# A nanobody against a Cro/CI family transcriptional regulator

The target, a Cro/CI family transcriptional regulator from Comamonadaceae: MKHEKIISDLGGVSEVARLCEVTPQAVSQWTGVNPENGEKREIPKARLMYLKAIRPDVFATTTASIDAEKAAA

The starting nanobody (VHH): QVQLQESGGGLVQAGGSLRLSCKASGITLSRYVTTWYRQAPGKERELVALIDVNGNTFTVDSVKGRFTISRDNVQNTVYLEMNNLKPEDTAVYYCNAKRVLRLPSYWGQGTQVTVSS

Co-folded model of the target and the binder:
Amino acid sequence: MKHEKIISDLGGVSEVARLCEVTPQAVSQWTGVNPENGEKREIPKARLMYLKAIRPDVFATTTASIDAEKAAA
Amino acid sequence: QVQLQESGGGLVQAGGSLRLSCKASGITLSRYVTTWYRQAPGKERELVALIDVNGNTFTVDSVKGRFTISRDNVQNTVYLEMNNLKPEDTAVYYCNAKRVLRLPSYWGQGTQVTVSS
């Protein structure tokens, strides 16, 4: 699952920042690649679970799309 | 008119237990995601546990197995049961309620938990 897509589906960096009550700069640090080690950055687990709880429609839609693709295959 | 009132904090020895309560008026907590946060002096507020509208729960790794969140819909109250308390759990604990599509959240005033070694 790409965390950049999750942020986009939630309404972008500014909206995720408002939902989590953090700065947009903090949210921007949840994506991209860490230049020191080359690893992909991710949404912190606590924030991800919070976002799933307050916007289940966004996460349920993603799950439903995956399940529909599997069934169609 | 919305009020969240935390209670159940206090001073406890390491290894002890406390149960925090977050009683709501003006809203029905079963329609809200209720989250316990904590904030120690000089530190950022951190999420500790949450319970969603369906009753699913999550706790952060630092308290997993020690803290349990639950909701009593008849009493309109969310609890945080804290076991095996450690000095690093010392903080003011706040409850927060947020509903899907509502950007403002509701906060309690906090209850102090102090864990002595």

The site centred on a target helix bearing Lys45, Ala46, Met49, Tyr50, Ala53 and Ile54, with Glu21 in a nearby loop. The nanobody, numbered sequentially, met this largely nonpolar surface with Val33 of CDR1, framework Leu47, Leu50 and Phe58 of CDR2, and Lys98 of CDR3. Its Ser105 hydrogen bonded to Glu21.

All structures and outcomes here were computed rather than measured, with binding predicted from a model's score for the interface. Each design was made from, and compared with, the best so far, called the template.

## Leu101Arg

Leu101Arg, in CDR3, was superior by the score and became the template. The leucine had made no lasting contact. The arginine lay against target Arg55 and Asp57 and formed a backbone-to-backbone hydrogen bond with Ile54, suggesting that a long polar residue suited this charged edge. Elsewhere, binder Leu103 reached target Arg18, and binder Leu50 exchanged Ala53 for Met49.

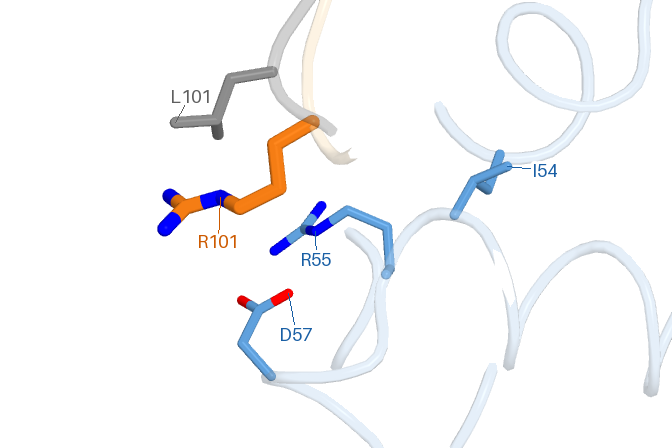
Leu101Arg beside target Ile54, Arg55 and Asp57, with the old side chain gray, the new one orange and target residues blue. These views use one predicted model apiece and draw its polar contacts as dashes; the text counts only contacts that most of the models share.

## Val33Leu + Ser105Ile

Val33Leu + Ser105Ile was far inferior to the template, and no reliable binding arrangement emerged. Binder Val33 had rested on target Ala53 and Ile54, where a longer side chain may have been crowded. Isoleucine at 105 could not reproduce the serine's hydrogen bond to Glu21. Either mutation, or both, could have been responsible.

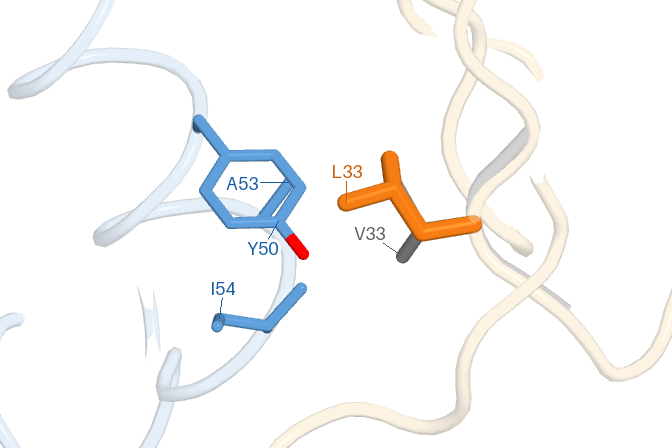
Val33Leu laid onto the template's pose, near target Tyr50, Ala53 and Ile54.

## Arg31Leu + Tyr32Asp

By the score, Arg31Leu + Tyr32Asp was level with the template and was not kept. Neither CDR1 position held a contact before or after, which probably explained the tolerance of such different chemistry. The loss of packing from binder Arg101 to target Arg55, and from Leu103 to Arg18, had no evident cost.

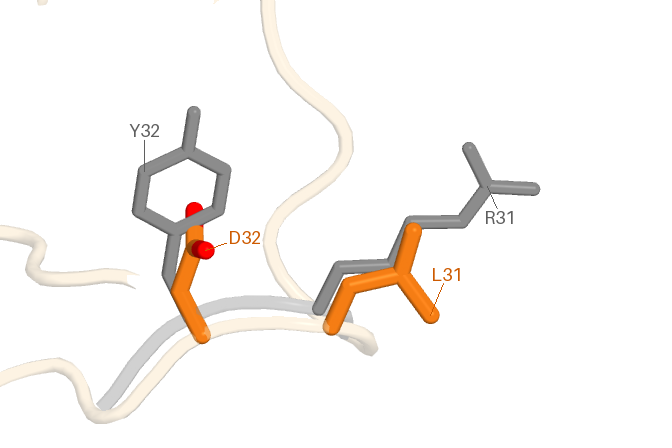
Arg31Leu + Tyr32Asp, with no target residue close enough to be drawn.

## Asp52Asn

Asp52Asn, in CDR2, proved far inferior, leaving the model unable to place the nanobody with confidence. The aspartate had only grazed target Ala53, so its contacts did not explain the result. Its charge may have mattered, or its carboxylate may have supported the loop's shape.

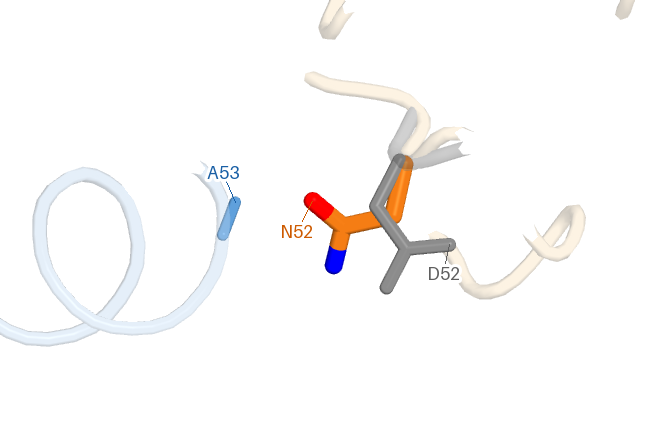
Asp52Asn superimposed on the template's pose, beside target Ala53.

## Leu50Phe + Arg101Glu

The score placed Leu50Phe + Arg101Glu above the template, and both mutations were carried forward. Phe50 retained the leucine's contacts with target Met49 and Tyr50 and added Ala53, as a broad ring could on a nonpolar helix face. Glu101 gave up the arginine's contacts.

Binder Val33 also gained target Tyr50, binder Arg45 hydrogen bonded to the Glu21 backbone, and binder Asp61 formed a salt bridge with target Lys45. Packing from binder Leu47 to Ala46 and from Val100 to Pro56 disappeared. With so much shifting, neither mutation could be credited alone.

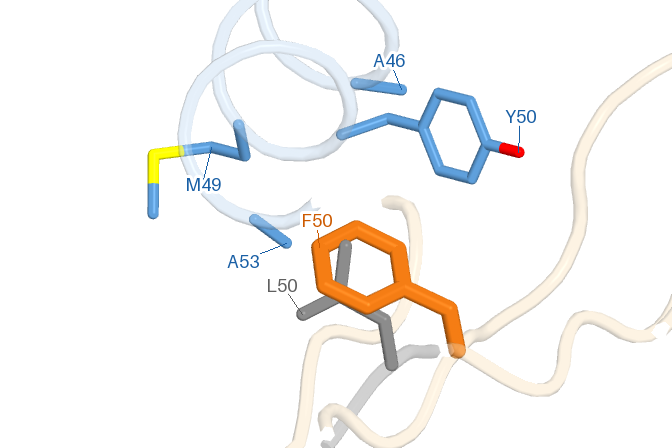
Leu50Phe against target Ala46, Met49, Tyr50 and Ala53.

## Phe50Gly

Phe50Gly was inferior by the score. Removing the ring erased this position's packing on target Met49, Tyr50 and Ala53. Binder Thr35 and Phe58 picked up Tyr50, while Leu47 moved from it to Ala46, but these adjustments apparently could not replace a large nonpolar side chain. Binder Arg45 also lost its bond to Glu21.

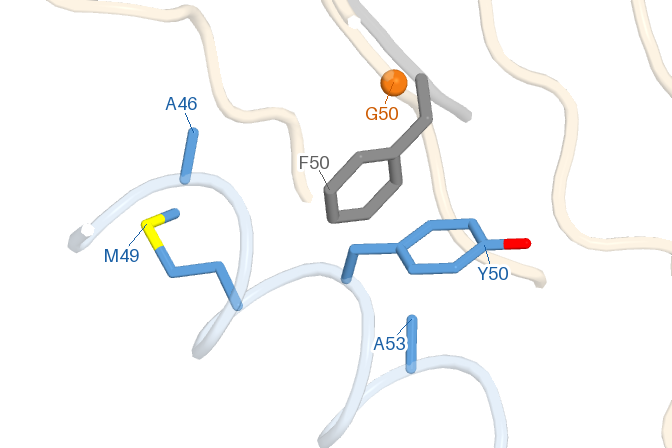
Phe50Gly with target Ala46, Met49, Tyr50 and Ala53.

## Phe50Gln

Phe50Gln fell far below the template and yielded no dependable pose. Glutamine offered a polar amide where the ring had covered target Met49, Tyr50 and Ala53. Burying an amide without hydrogen-bond partners is costly, which may be why it fared worse than having no side chain.

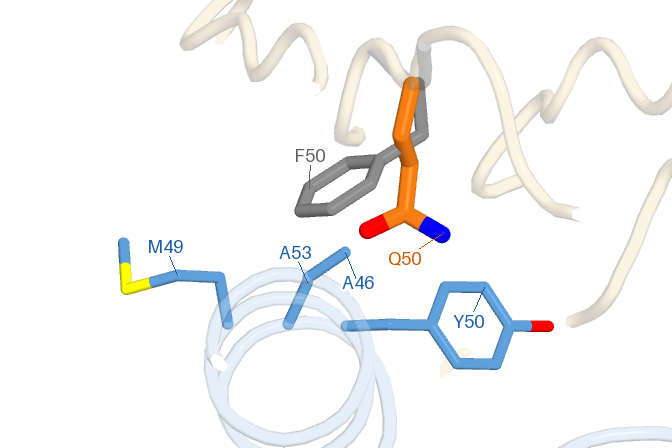
Phe50Gln laid onto the template's pose, facing target Ala46, Met49, Tyr50 and Ala53.

## Leu103Ser

Leu103Ser, in CDR3, left the score essentially unchanged, and leucine stayed. It had no persistent contact in this template, and serine merely brushed target Arg18. Binder Lys98 gained a hydrogen bond to the Arg18 backbone without apparent benefit. Position 103 did not seem to need a hydrophobic side chain.

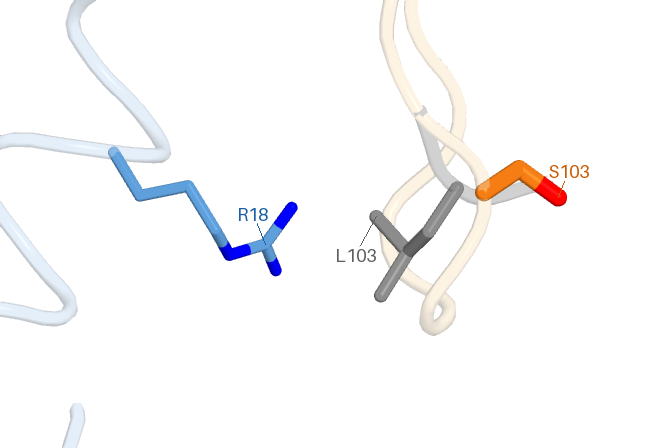
Leu103Ser near target Arg18.

## Lys98Leu

With Lys98Leu, the design was far inferior and had no confidently modelled complex. The binder's lysine had packed on target Leu19 and Ile54 and formed a salt bridge with Glu21, despite the like charge of Arg18 nearby. Leucine offered hydrocarbon but lacked the reach and charged tip, which were probably what this position required.

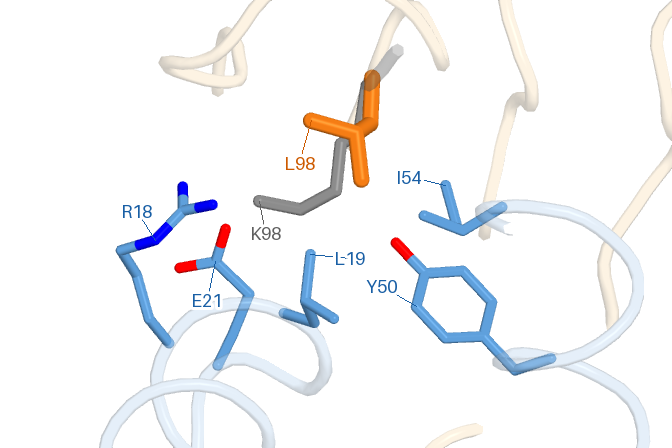
Lys98Leu overlaid on the template's pose, among target Arg18, Leu19, Glu21, Tyr50 and Ile54.

## Val100Ala

Val100Ala gave a superior score and supplied the next template. The valine had only skimmed target Ile54 and Arg55. Alanine packed on Arg55 and hydrogen bonded through its backbone to Arg18, as did the backbone of binder Glu101. Binder Lys98 gained a bond to the Arg18 backbone. The smaller side chain may have let CDR3 settle closer.

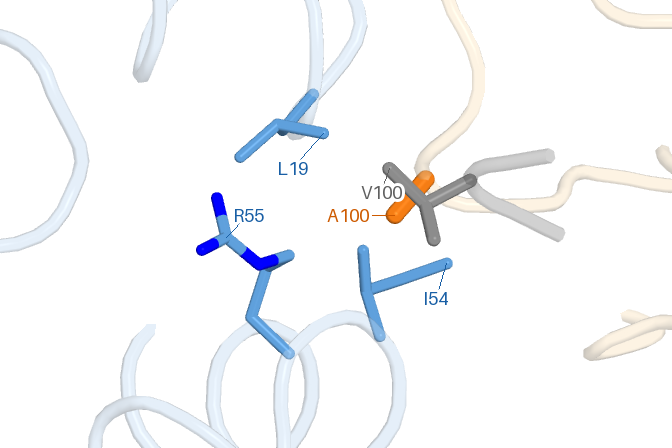
Val100Ala near target Leu19, Ile54 and Arg55.

## Phe58Ile

Phe58Ile, in CDR2, scored as inferior. The ring had spanned target Ala46 and Met49, whereas isoleucine held only Met49. Branching next to the backbone may have made it a poor shape for reaching both. Farther away, binder Ala100 lost its contacts with Arg18 and Arg55.

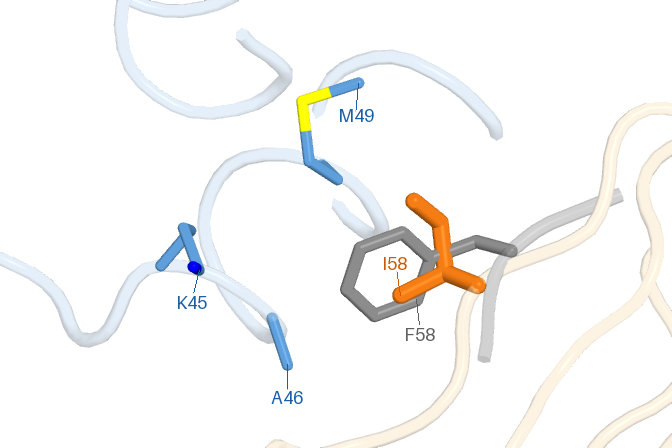
Phe58Ile beside target Lys45, Ala46 and Met49.

## Leu103Val

Leu103Val was neither superior nor inferior, so the template stood. The leucine's glancing contact with target Arg18 vanished, and binder Arg102 packed there instead. As with serine, the side chain at 103 appeared to matter little.

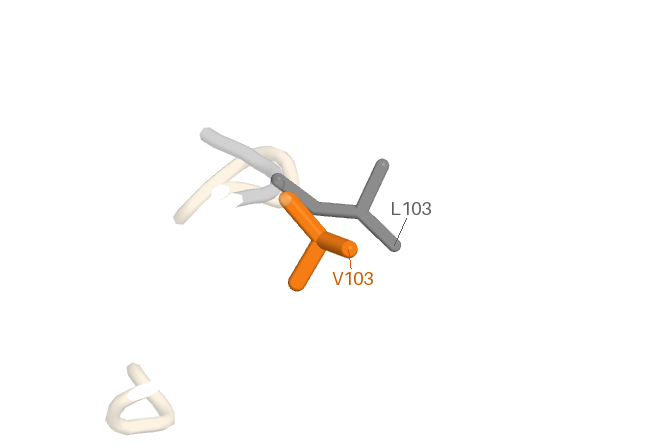
Leu103Val, with no target residue near enough to be shown.

## Lys98Arg

Lys98Arg was superior by the score and was adopted. Arginine preserved the salt bridge to target Glu21, the packing on Leu19 and Ile54, and the hydrogen bond to the backbone of Arg18, whose positive charge remained close. It added a bond to the Leu19 backbone, plausibly because a guanidinium group can donate in several directions. The backbone of binder Leu103 also bonded to Arg18.

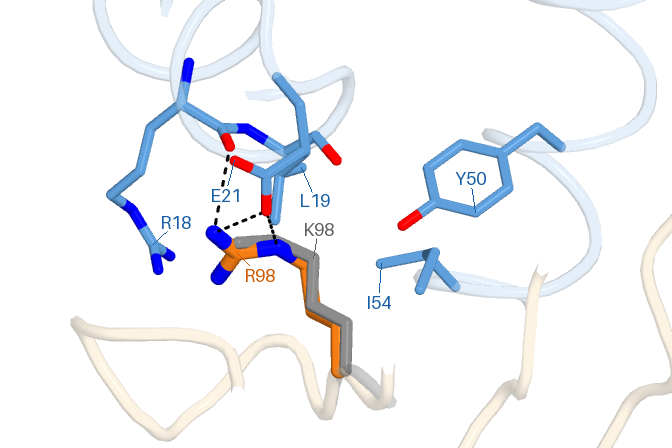
Lys98Arg among target Arg18, Leu19, Glu21, Tyr50 and Ile54.

## Phe58Leu

The score for Phe58Leu roughly matched the template's, and phenylalanine was retained. Unlike isoleucine, leucine kept both target Ala46 and Met49, while binder Tyr37 gained contact with Glu21. Covering the two helix residues evidently counted for more than aromaticity.

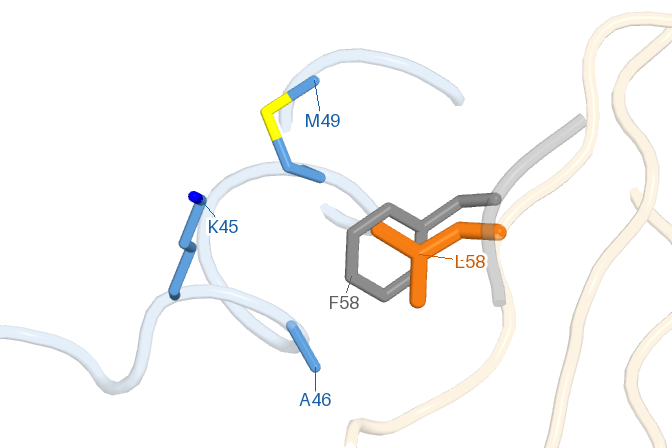
Phe58Leu alongside target Lys45, Ala46 and Met49.

## Phe58Pro

Phe58Pro was inferior to the template. Proline held target Met49 but lost Ala46, as isoleucine had, strengthening the inference that position 58 needed to reach both. Its constrained backbone may also have disturbed the local strand.

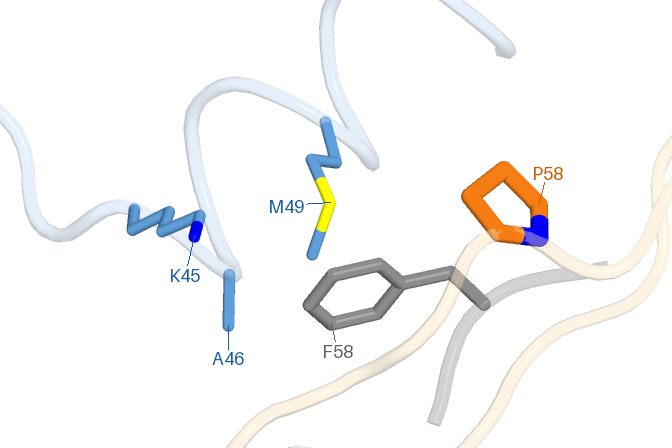
Phe58Pro next to target Lys45, Ala46 and Met49.

## Ser105Pro

For Ser105Pro, in CDR3, the score was inferior. Proline lacked the serine's hydroxyl and backbone NH, and the hydrogen bond to target Glu21 dwindled to a faint touch. Bonds from binder Arg45 to Glu21, Arg98 to Leu19 and Leu103 to Arg18 also went, although Phe58 gained target Lys45. The serine probably helped organize this polar network.

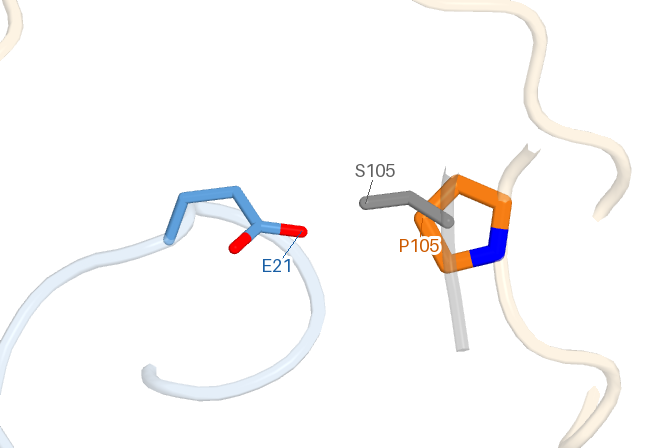
Ser105Pro near target Glu21.

## Phe50Tyr + Leu103Ala

Phe50Tyr + Leu103Ala ranked far below the template, with no trustworthy pose. Tyrosine added a hydroxyl to the ring that had packed on target Met49, Tyr50 and Ala53. Binder Leu103 had bonded to Arg18 through its backbone, which alanine shares. Earlier tolerance at 103 made the hydroxyl the likelier cause, though the mutations were not separated.

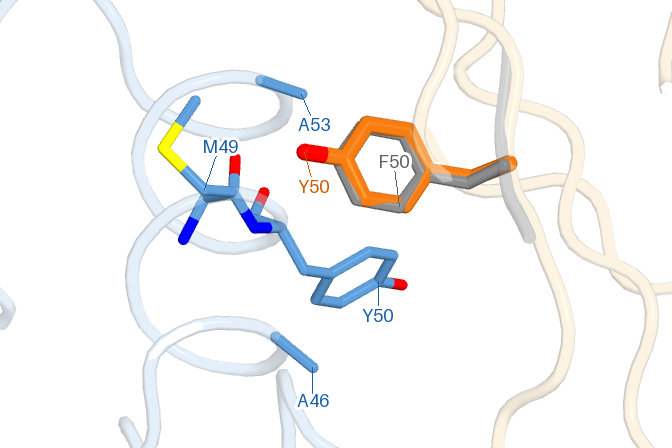
Phe50Tyr laid onto the template's pose, against target Ala46, Met49, Tyr50 and Ala53.

## Val33Thr

Val33Thr was about equal by the score and was not adopted. Threonine, similar to valine in size and branching, kept target Tyr50 and Ile54 but lost Ala53. A compact shape seemed sufficient here, even with a hydroxyl.

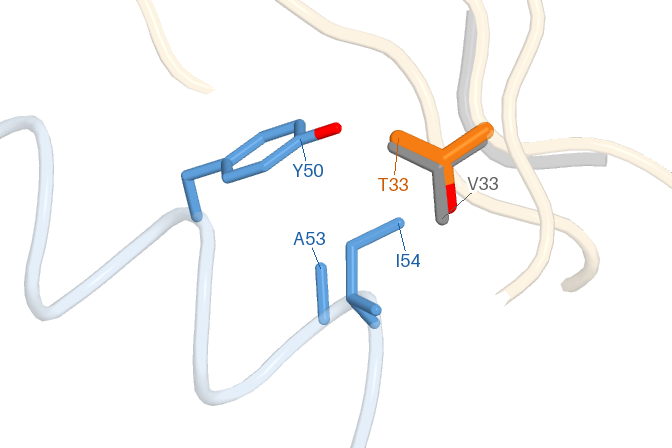
Val33Thr beside target Tyr50, Ala53 and Ile54.

## The final design

The best design was the template established by Lys98Arg: QVQLQESGGGLVQAGGSLRLSCKASGITLSRYVTTWYRQAPGKERELVAFIDVNGNTFTVDSVKGRFTISRDNVQNTVYLEMNNLKPEDTAVYYCNARRAERLPSYWGQGTQVTVSS

Relative to the start, it carried Leu50Phe + Lys98Arg + Val100Ala + Leu101Glu. It was far superior in predicted binding, and its interface was modelled with moderate confidence.

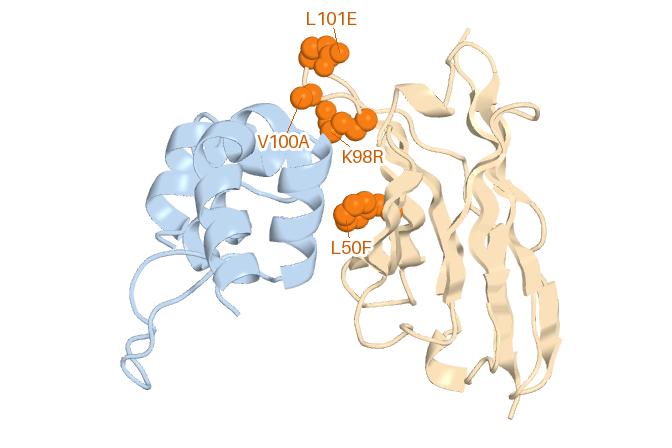
The whole final complex, with the target pale blue, the binder pale orange and side chains that differ from the start as orange spheres.

## What the target wants from a binder

The predictions favored nonpolar cover for the target helix. That meant phenylalanine at binder position 50 over Met49, Tyr50 and Ala53, and phenylalanine or leucine at 58 across Ala46 and Met49. Compact valine or threonine at 33 met target Tyr50 and Ile54, while framework Leu47 also rested on Tyr50.

Around target Arg18, Leu19 and Glu21, they favored a long, positive side chain at 98, with arginine ahead of lysine, supported by a small alanine at 100 and a hydrogen-bonding serine at 105. Framework Arg45 and Trp107 also met Glu21. Binder positions 31, 32 and 103 appeared permissive, and 101 held no steady contact in the final design.

The predictions disfavored glycine or glutamine at 50, isoleucine or proline at 58, leucine at 98, proline at 105, and asparagine in place of Asp52. Tyrosine at 50, leucine at 33 and isoleucine at 105 were also suspect, but each was tested only alongside another mutation.